Designing a nanobody against bacterial peptidyl-tRNA hydrolase

The target is a bacterial peptidyl-tRNA hydrolase, an enzyme that releases tRNA from unfinished peptides. The binding site combines helical surface with an exposed strand and its neighbouring loops. The binder is a nanobody of 121 residues. Every structure and outcome here is a computed view of the interface, and none comes from the lab.

Target sequence: MKMYILVRDDIPLGFAMVAVAHASLAGYLKFQESPEVKEWLSGPFFKAVCKVNPKEFENAKLVPDHVVLTESALGNQEVAIVFKPRIEWPKMFKFLKLYREAPSVSPAGATDA

Starting nanobody: QVQLVESGGGLVQAGGSLRLSCAASGFTISSYSVHWYRQAPGKEREWVAAINASGDRTHYADSVKGRFTISRDNAKNTVYLQMNSLKPEDTAVYYCNVDNRFDLGKLLDYWGQGTQVTVSS

Predicted structure:
């Protein structure tokens, strides 16, 4: 049983990291009374953090029991969506890419430039 | 002033059809995915269907798949639920809802008043 957090692939890494932190809290706050969250907390409360393009993000809104997070510093852009933990996931989740690494290009700040 | 108003419910015999409307005021519904839920007496609210902002993608609960169709008319700021082949177990109050949002440290969660659907055998 996992909590999925989908993060926009077109925002800077610092915003993505903050968005994940906010999403984890918002998801818990919204769904904390549900049997699913209570079961999820009784174990290792796994999370899956995925990187999504704009189309994948909009399609994810068709899945019930979620919270959309916005970022005011990005003009109230939608930056993440978090889902109530569950066992069965729609097929689209099977194809999502985990947020494991940045692109292989050297980021502008890699040398403290 | 943000409102969602459901309408189109009523009493119908099993096998009949109804079309529900969800009209938005105070905001533009075309920017949001919209969900239909229902709640039967003594039961938890259950999800029924969803449509994305552009209207080109939809999803349905297994219990209504093939019988219900969600659609939208963004020019009228309205979302519809066409319900065909109605069964007594479809009897419920039907609600529409837009995406839940977390903004400025609080959850934003807007619901309409609902519309009653009663299916007699």
């Amino acid at each position: 049983m996992k909590m999925y957090i989908l993060v926009r692939d077109d925002i800077p890494l610092g915003f993505a990291m903050v968005a994940v932190a906010h999403a984890s809290l918002a998801g818990y706050l919204k769904f904390q009374e549900s049997p699913e969250v209570k079961e999820w907390l009784s174990g290792p409360f796994f999370k899956a953090v995925c990187k999504v393009n704009p189309k994948e993000f909009e399609n994810a809104k068709l899945v019930p029991d979620h919270v959309v997070l916005t970022e005011s510093a990005l003009g109230n852009q939608e930056v993440a969506i978090v889902f109530k933990p569950r066992i069965e996931w729609p097929k689209m989740f099977k194809f999502l890419k985990l947020y494991r690494e940045a692109p292989s290009v050297s980021p502008a700040g890699a040398t403290d430039a | 002033q943000v409102q969602l108003v459901e309408s189109g419910g009523g009493l119908v015999q099993a096998g009949g059809s109804l079309r529900l409307s969800c009209a938005a005021s105070g905001f533009t519904i075309s920017s949001y995915s919209v969900h239909w839920y229902r709640q039967a007496p003594g039961k938890e609210r259950e999800w029924v269907a969803a449509i994305n902002a552009s209207g080109d993608r939809t999803h349905y609960a297994d219990s209504v798949k093939g019988r219900f169709t969600i659609s939208r008319d963004n020019a009228k700021n309205t979302v519809y639920l066409q319900m065909n082949s109605l069964k007594p177990e479809d009897t419920a109050v039907y609600y529409c809802n837009v995406d839940n949002r977390f903004d400025l440290g609080k959850l934003l969660d807007y619901w309409g008043q609902g519309t009653q659907v009663t299916v007699s055998s």

Residues are numbered sequentially along each chain, without an antibody numbering scheme. In the starting design, the binder's CDR1 and CDR2 sit against target Lys61 and Leu62, and framework Trp47 rests on target Pro64. CDR3 follows the target strand, making backbone hydrogen bonds with Val68, and reaches the helix carrying Ala26, Leu29 and Lys30. Each trial mutates the best design so far, called the current lead, and is compared with it.

1. For binding to the target, N52P in CDR2 together with L107F in CDR3 is predicted to be detrimental. In the starting design, binder Asn52 lies against target Leu62, and binder Leu107 against target Lys30 and Val67. The mutant cannot be placed on the target with confidence, so its contacts are unknown. Proline may distort CDR2, or phenylalanine may be too bulky, but the two effects cannot be separated. The starting design remains the current lead.

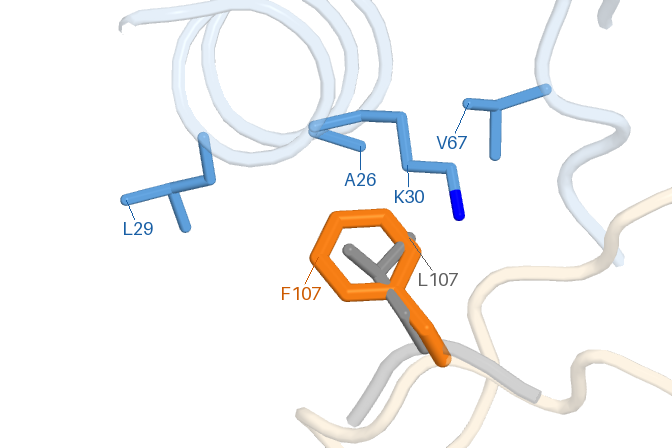
L107F is shown near target Ala26, Leu29, Lys30 and Val67, with the old side chain gray, the new one orange and the target's residues blue. Only one of the repeated predictions is pictured each time, with dashes for its possible hydrogen bonds; the description keeps to bonds found in a majority of the models.

2. Here is the call for D103N in CDR3: predicted binding is up. Binder Asp103 only grazes target Thr70, whereas Asn103 packs against it and forms a hydrogen bond. Binder Phe102 also gains a backbone hydrogen bond with Thr70, extending the pairing along the strand. Asparagine keeps the shape of aspartate without its charge, which may be unwelcome so near target Glu71. D103N joins the current lead.

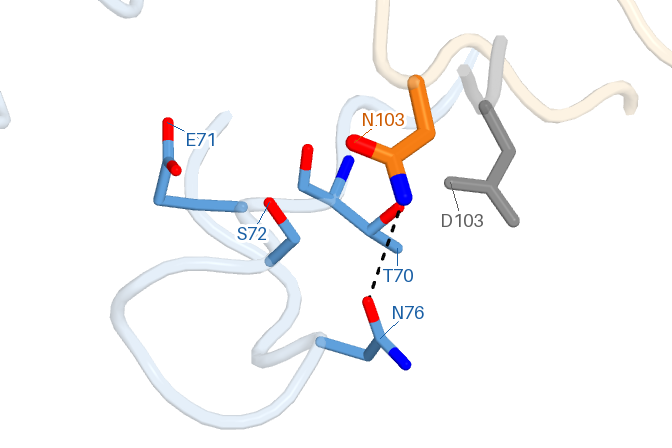
D103N is shown with target Thr70, Glu71, Ser72 and Asn76.

3. The computed outcome of H59E in CDR2 is a gain in binding to the target. Binder His59 hardly reaches target Leu62, while Glu59 packs against it. No salt bridge appears, so the benefit may come from the flexible carbon stretch of glutamate fitting against the leucine better than a ring does. H59E is carried forward.

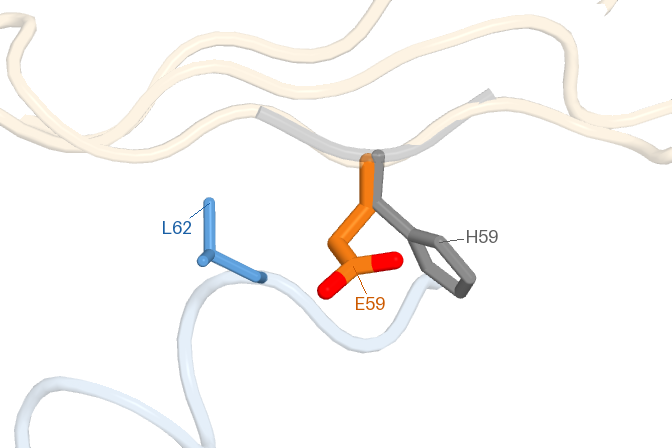
H59E is shown beside target Leu62.

4. F102L in CDR3 is predicted to be detrimental to binding. The ring of binder Phe102 spans target Ala26, Leu29 and Leu69, and its backbone bonds to Val68 and Thr70. Leu102 keeps only the Leu69 contact and the Val68 bond, and framework Tyr37 loses its hydrogen bond to the backbone of target Asp65. Leucine is hydrophobic too, but seems too small to bridge helix and strand. Phe102 stays.

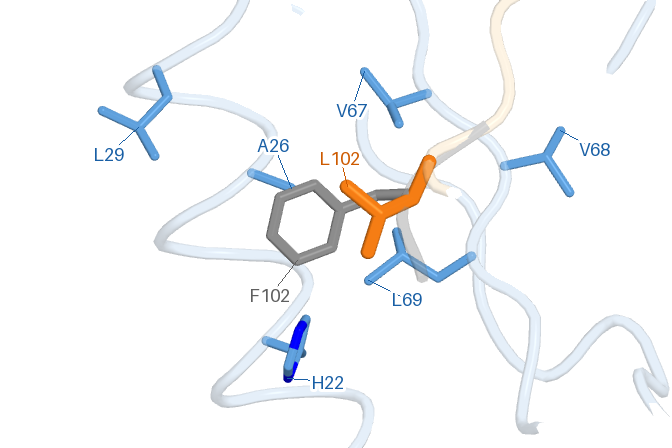
F102L is shown among target His22, Ala26, Leu29, Val67, Val68 and Leu69.

5. For R57V in CDR2, the call is that modelled binding is down. Binder Arg57 hydrogen-bonds to target Asn59 and lies against both Asn59 and Leu62. Val57 retains just the Leu62 contact, and new packing between binder Arg101 and target Glu78 does not make up the difference. Valine probably lacks the reach and polar tip needed to engage the asparagine. The current lead is unchanged.

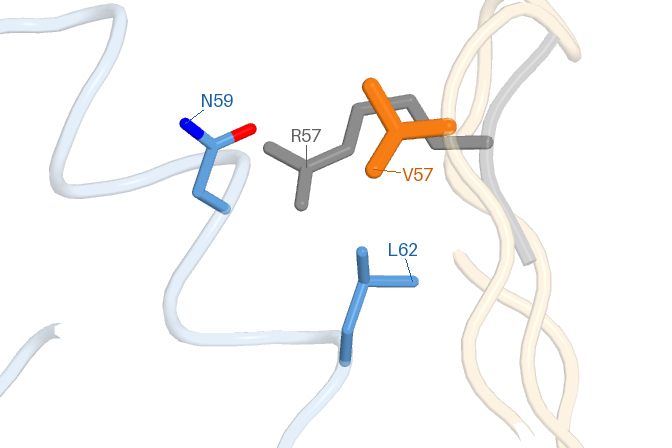
R57V is shown with target Asn59 and Leu62.

6. The predicted outcome of R101L in CDR3 is a loss of binding. Binder Arg101 rests on target Val68 and forms a salt bridge with Glu78, although it also lies near the like charge of Lys61. Leu101 keeps the Val68 contact and removes both charge interactions. The salt bridge appears to be worth more than the repulsion costs, and Arg101 is retained.

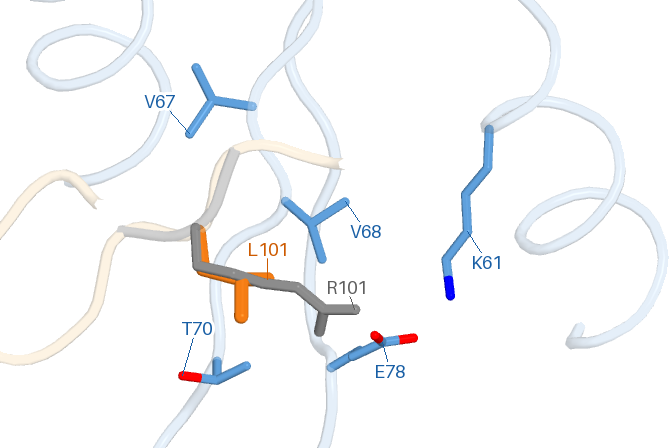
R101L is shown with target Lys61, Val67, Val68, Thr70 and Glu78.

7. R57H in CDR2 combined with F102V in CDR3 is expected to be strongly detrimental to binding. Binder His57 merely brushes target Asn59 and Leu62, without the arginine's hydrogen bond. Binder Val102 keeps both backbone bonds and touches target Ala26 and Val67, but gives up Leu29 and Leu69. Binder Tyr37 also loses target Pro64 and Asp65, and binder Leu107 loses target Lys30. Both positions fare worse with smaller side chains in trials 4 and 5, so each may contribute here, in unknown proportion. Neither mutation is kept.

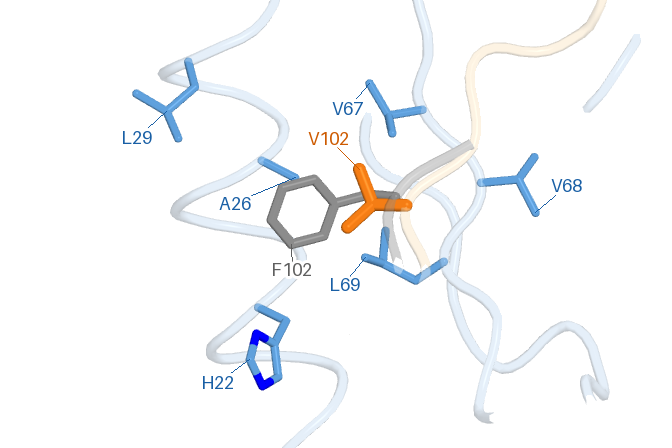
F102V is shown among target His22, Ala26, Leu29, Val67, Val68 and Leu69.

8. The call for L104I in CDR3 is that predicted binding is down. Binder Leu104 touches target Ser72 only lightly, and Ile104 has no consistent contact with the target. So small a contact hardly explains the result, though branching closer to the backbone could alter the loop's shape. Leu104 stays.

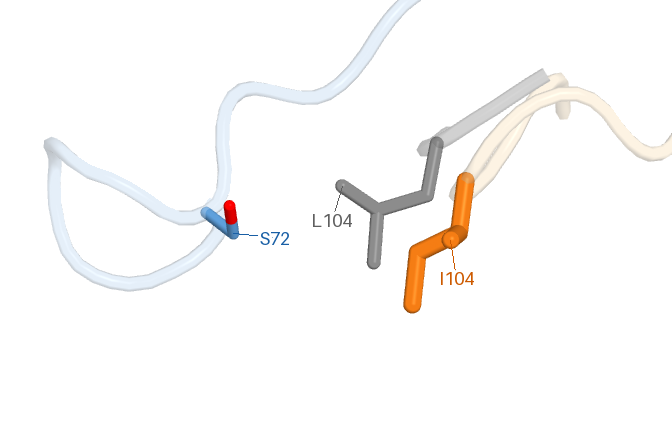
L104I is shown near target Ser72.

9. The outcome of N100A in CDR3 is a large predicted gain in binding. Binder Asn100 packs against target Val67 and makes a backbone hydrogen bond with Val68. Ala100 preserves both and adds contact with target Lys30, which binder Asp109 now packs against as well. A methyl group plausibly suits this tight spot, letting the loop settle without having to accommodate a polar amide. N100A enters the current lead.

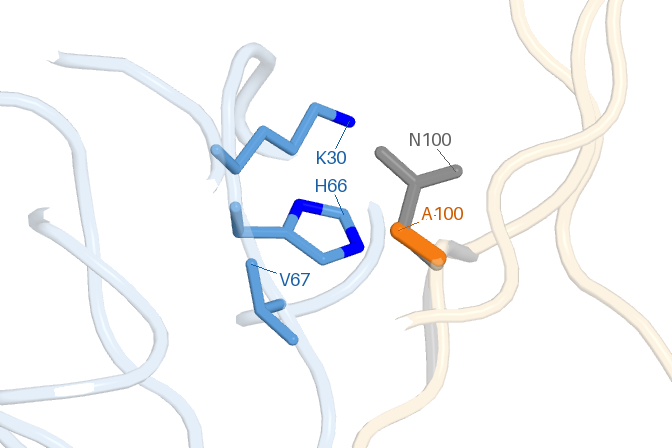
N100A is shown with target Lys30, His66 and Val67.

10. For binding to the target, A100Q in CDR3 is modelled as strongly detrimental. Binder Gln100 gains a hydrogen bond to target Lys30 but loses alanine's contact with Val67. The disturbance spreads: binder Asp99 loses its hydrogen bond to target His66 and comes near the like charge of Glu78, binder Asn103 loses its bond to target Asn76, and binder Asp109 stops packing on Lys30. The longer side chain seems to displace the loop, buying one hydrogen bond at the expense of others. Ala100 stays.

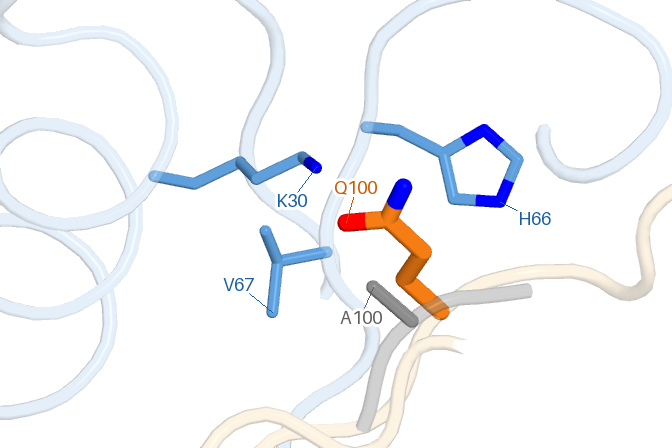
A100Q is shown with target Lys30, His66 and Val67.

11. Here is the call for A50Y in CDR2: computed binding is sharply down. Binder Ala50 touches target Leu62, and Tyr50 reaches both Leu62 and Lys61. However, binder Ser33 loses contact with target Lys61, and binder Arg101 with target Val68. The ring probably acts as a wedge that holds neighbouring residues off the surface. The current lead keeps Ala50.

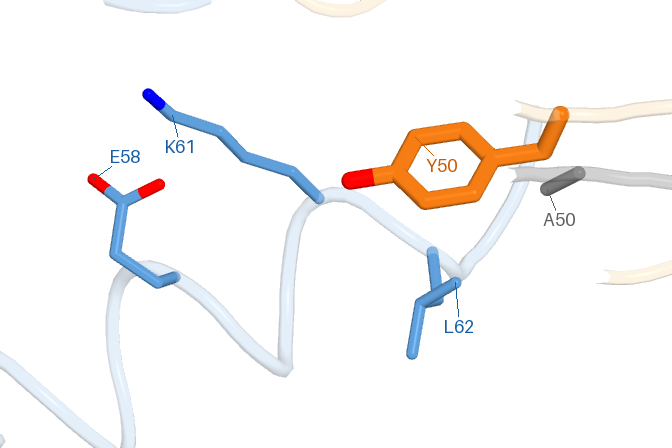
A50Y is shown with target Glu58, Lys61 and Leu62.

12. The predicted outcome of N103G in CDR3 is no real change in binding. Binder Asn103 hydrogen-bonds to target Thr70 and Asn76, whereas Gly103 only skims Thr70. Elsewhere, binder Asp99 gains contact with target Lys61. Since asparagine's bonds appear dispensable, the gain in trial 2 may owe more to removing aspartate's charge than to adding an amide. With no advantage to glycine, Asn103 stays.

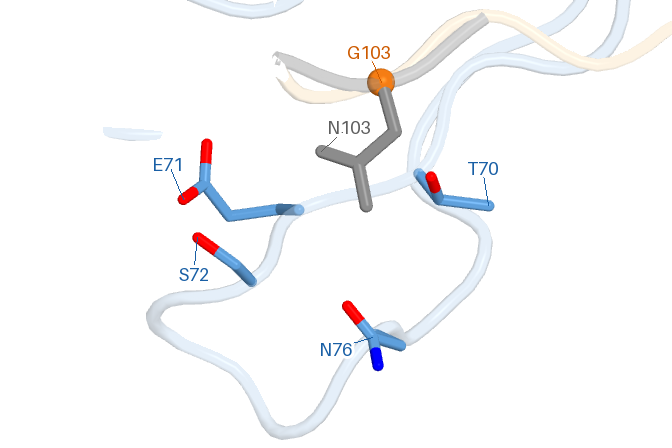
N103G is shown with target Thr70, Glu71, Ser72 and Asn76.

13. A100Y with D109E, both in CDR3, is predicted to be strongly detrimental to binding. Binder Tyr100 keeps alanine's contacts with target Lys30, Val67 and Val68. Binder Glu109 keeps aspartate's salt bridge with Lys30 but no longer packs against it. These modest differences do not account for so large a drop. Crowding at position 100 would fit trials 9 and 10, but D109E may share the responsibility. Both mutations are dropped.

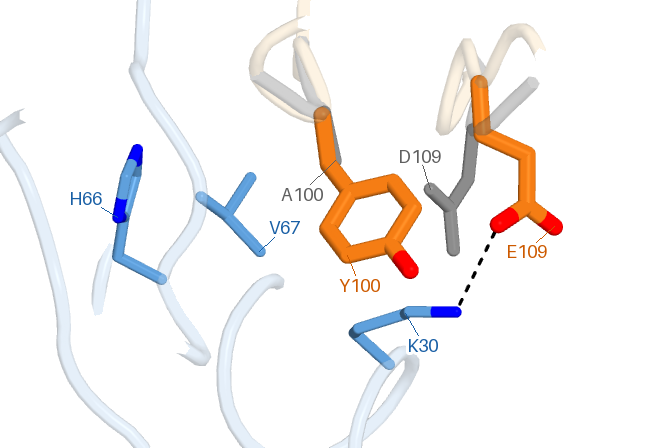
A100Y and D109E are shown with target Lys30, His66 and Val67.

14. For I51K in CDR2, the call is that expected binding is flat. Binder Ile51 and Lys51 alike make only glancing contact with target Leu62, and binder Asp99 picks up contact with target Lys61. The side chain probably points away from the interface, where its chemistry matters little to the target. The current lead keeps Ile51.

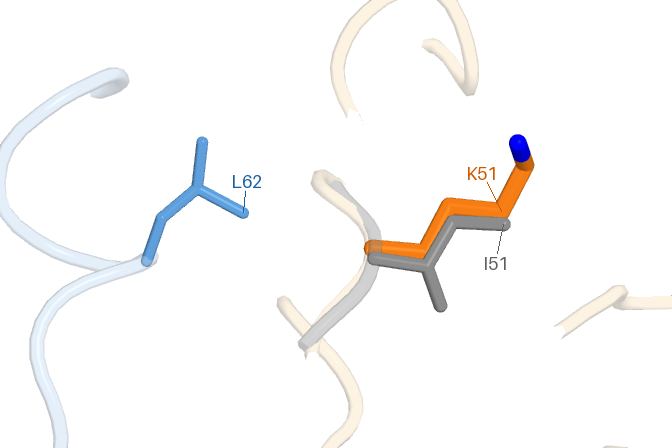
I51K is shown near target Leu62.

15. The outcome of V34T in CDR1 with L108Y in CDR3 is a modelled gain in binding. Neither binder position makes lasting contact with the target, before or after, and the only change is that binder Asp99 stops packing against target His66. The contacts therefore do not explain the gain. An indirect effect on loop shape is possible, and neither mutation can be credited alone. Both are carried forward.

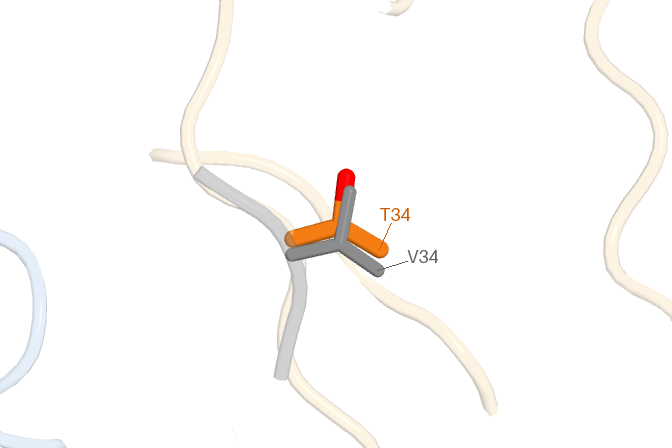
V34T is shown with no target residue close enough to be drawn.

16. For binding to the target, L107E in CDR3 is predicted to be strongly detrimental. Binder Leu107 lies across target Lys30 and Val67. Glu107 stays against Lys30 and forms a salt bridge with it, but lets go of Val67. Binder Ala100 loses Val67 too, binder Arg101 loses target Val68, and binder Tyr37 loses its hydrogen bond to target Asp65. Hydrophobic cover for the valine seems to matter more than another charge partner for the lysine. Leu107 stays.

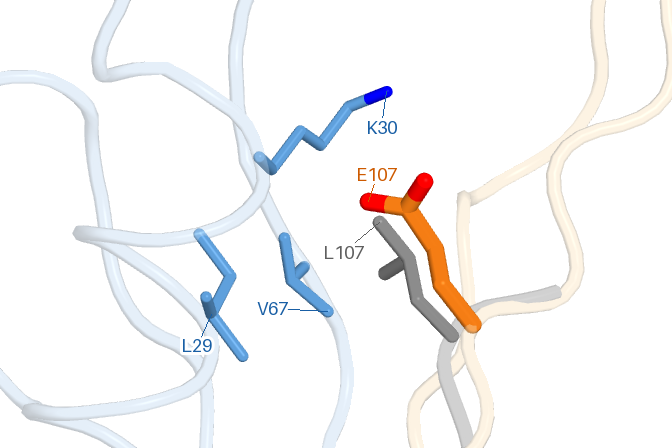
L107E is shown with target Leu29, Lys30 and Val67.

The best design overall comes from trial 15 and carries V34T, H59E, N100A, D103N and L108Y. Its modelled interface is confident, and it is predicted to bind far better than the starting design.

Final nanobody: QVQLVESGGGLVQAGGSLRLSCAASGFTISSYSTHWYRQAPGKEREWVAAINASGDRTEYADSVKGRFTISRDNAKNTVYLQMNSLKPEDTAVYYCNVDARFNLGKLYDYWGQGTQVTVSS

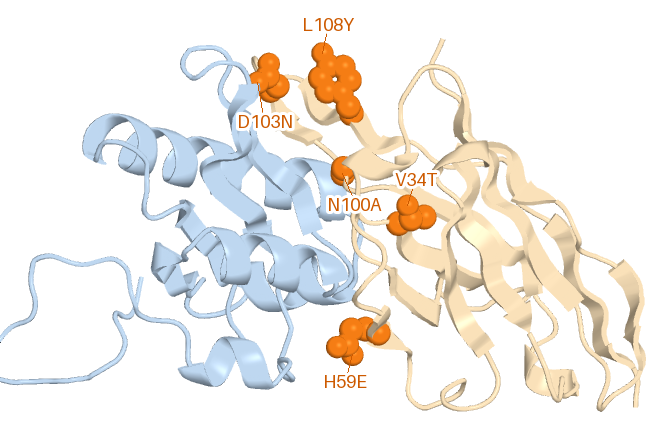
The whole final complex is shown with the target pale blue, the binder pale orange and the side chains that differ from the start as orange spheres.

For this target, the predictions favor a CDR3 that pairs its backbone with target Val68 and Thr70 and covers the adjoining hydrophobic surface. They favor phenylalanine at binder position 102, against target His22, Ala26, Leu29 and Leu69, and a tiny alanine at 100 with leucine at 107, both over target Val67. Around this core, binder Arg101 pairs with target Glu78 and binder Asp109 with target Lys30, while binder Asp99 hydrogen-bonds to target His66. Binder position 103 does better uncharged than as aspartate, and 104 prefers leucine to isoleucine.

At the second patch, around target Leu62, the predictions favor a small residue at binder position 50, glutamate at 59, and arginine at 57, long and polar enough to reach target Asn59. Binder His35 bonds to the backbone of target Lys61, and framework Tyr37 and Trp47 rest on target Pro64, though these three are untested by mutation. The predictions argue against bulk at binder positions 50 and 100, smaller side chains at 57 and 102, removing the positive charge at 101, and trading the hydrophobic contact at 107 for a salt bridge.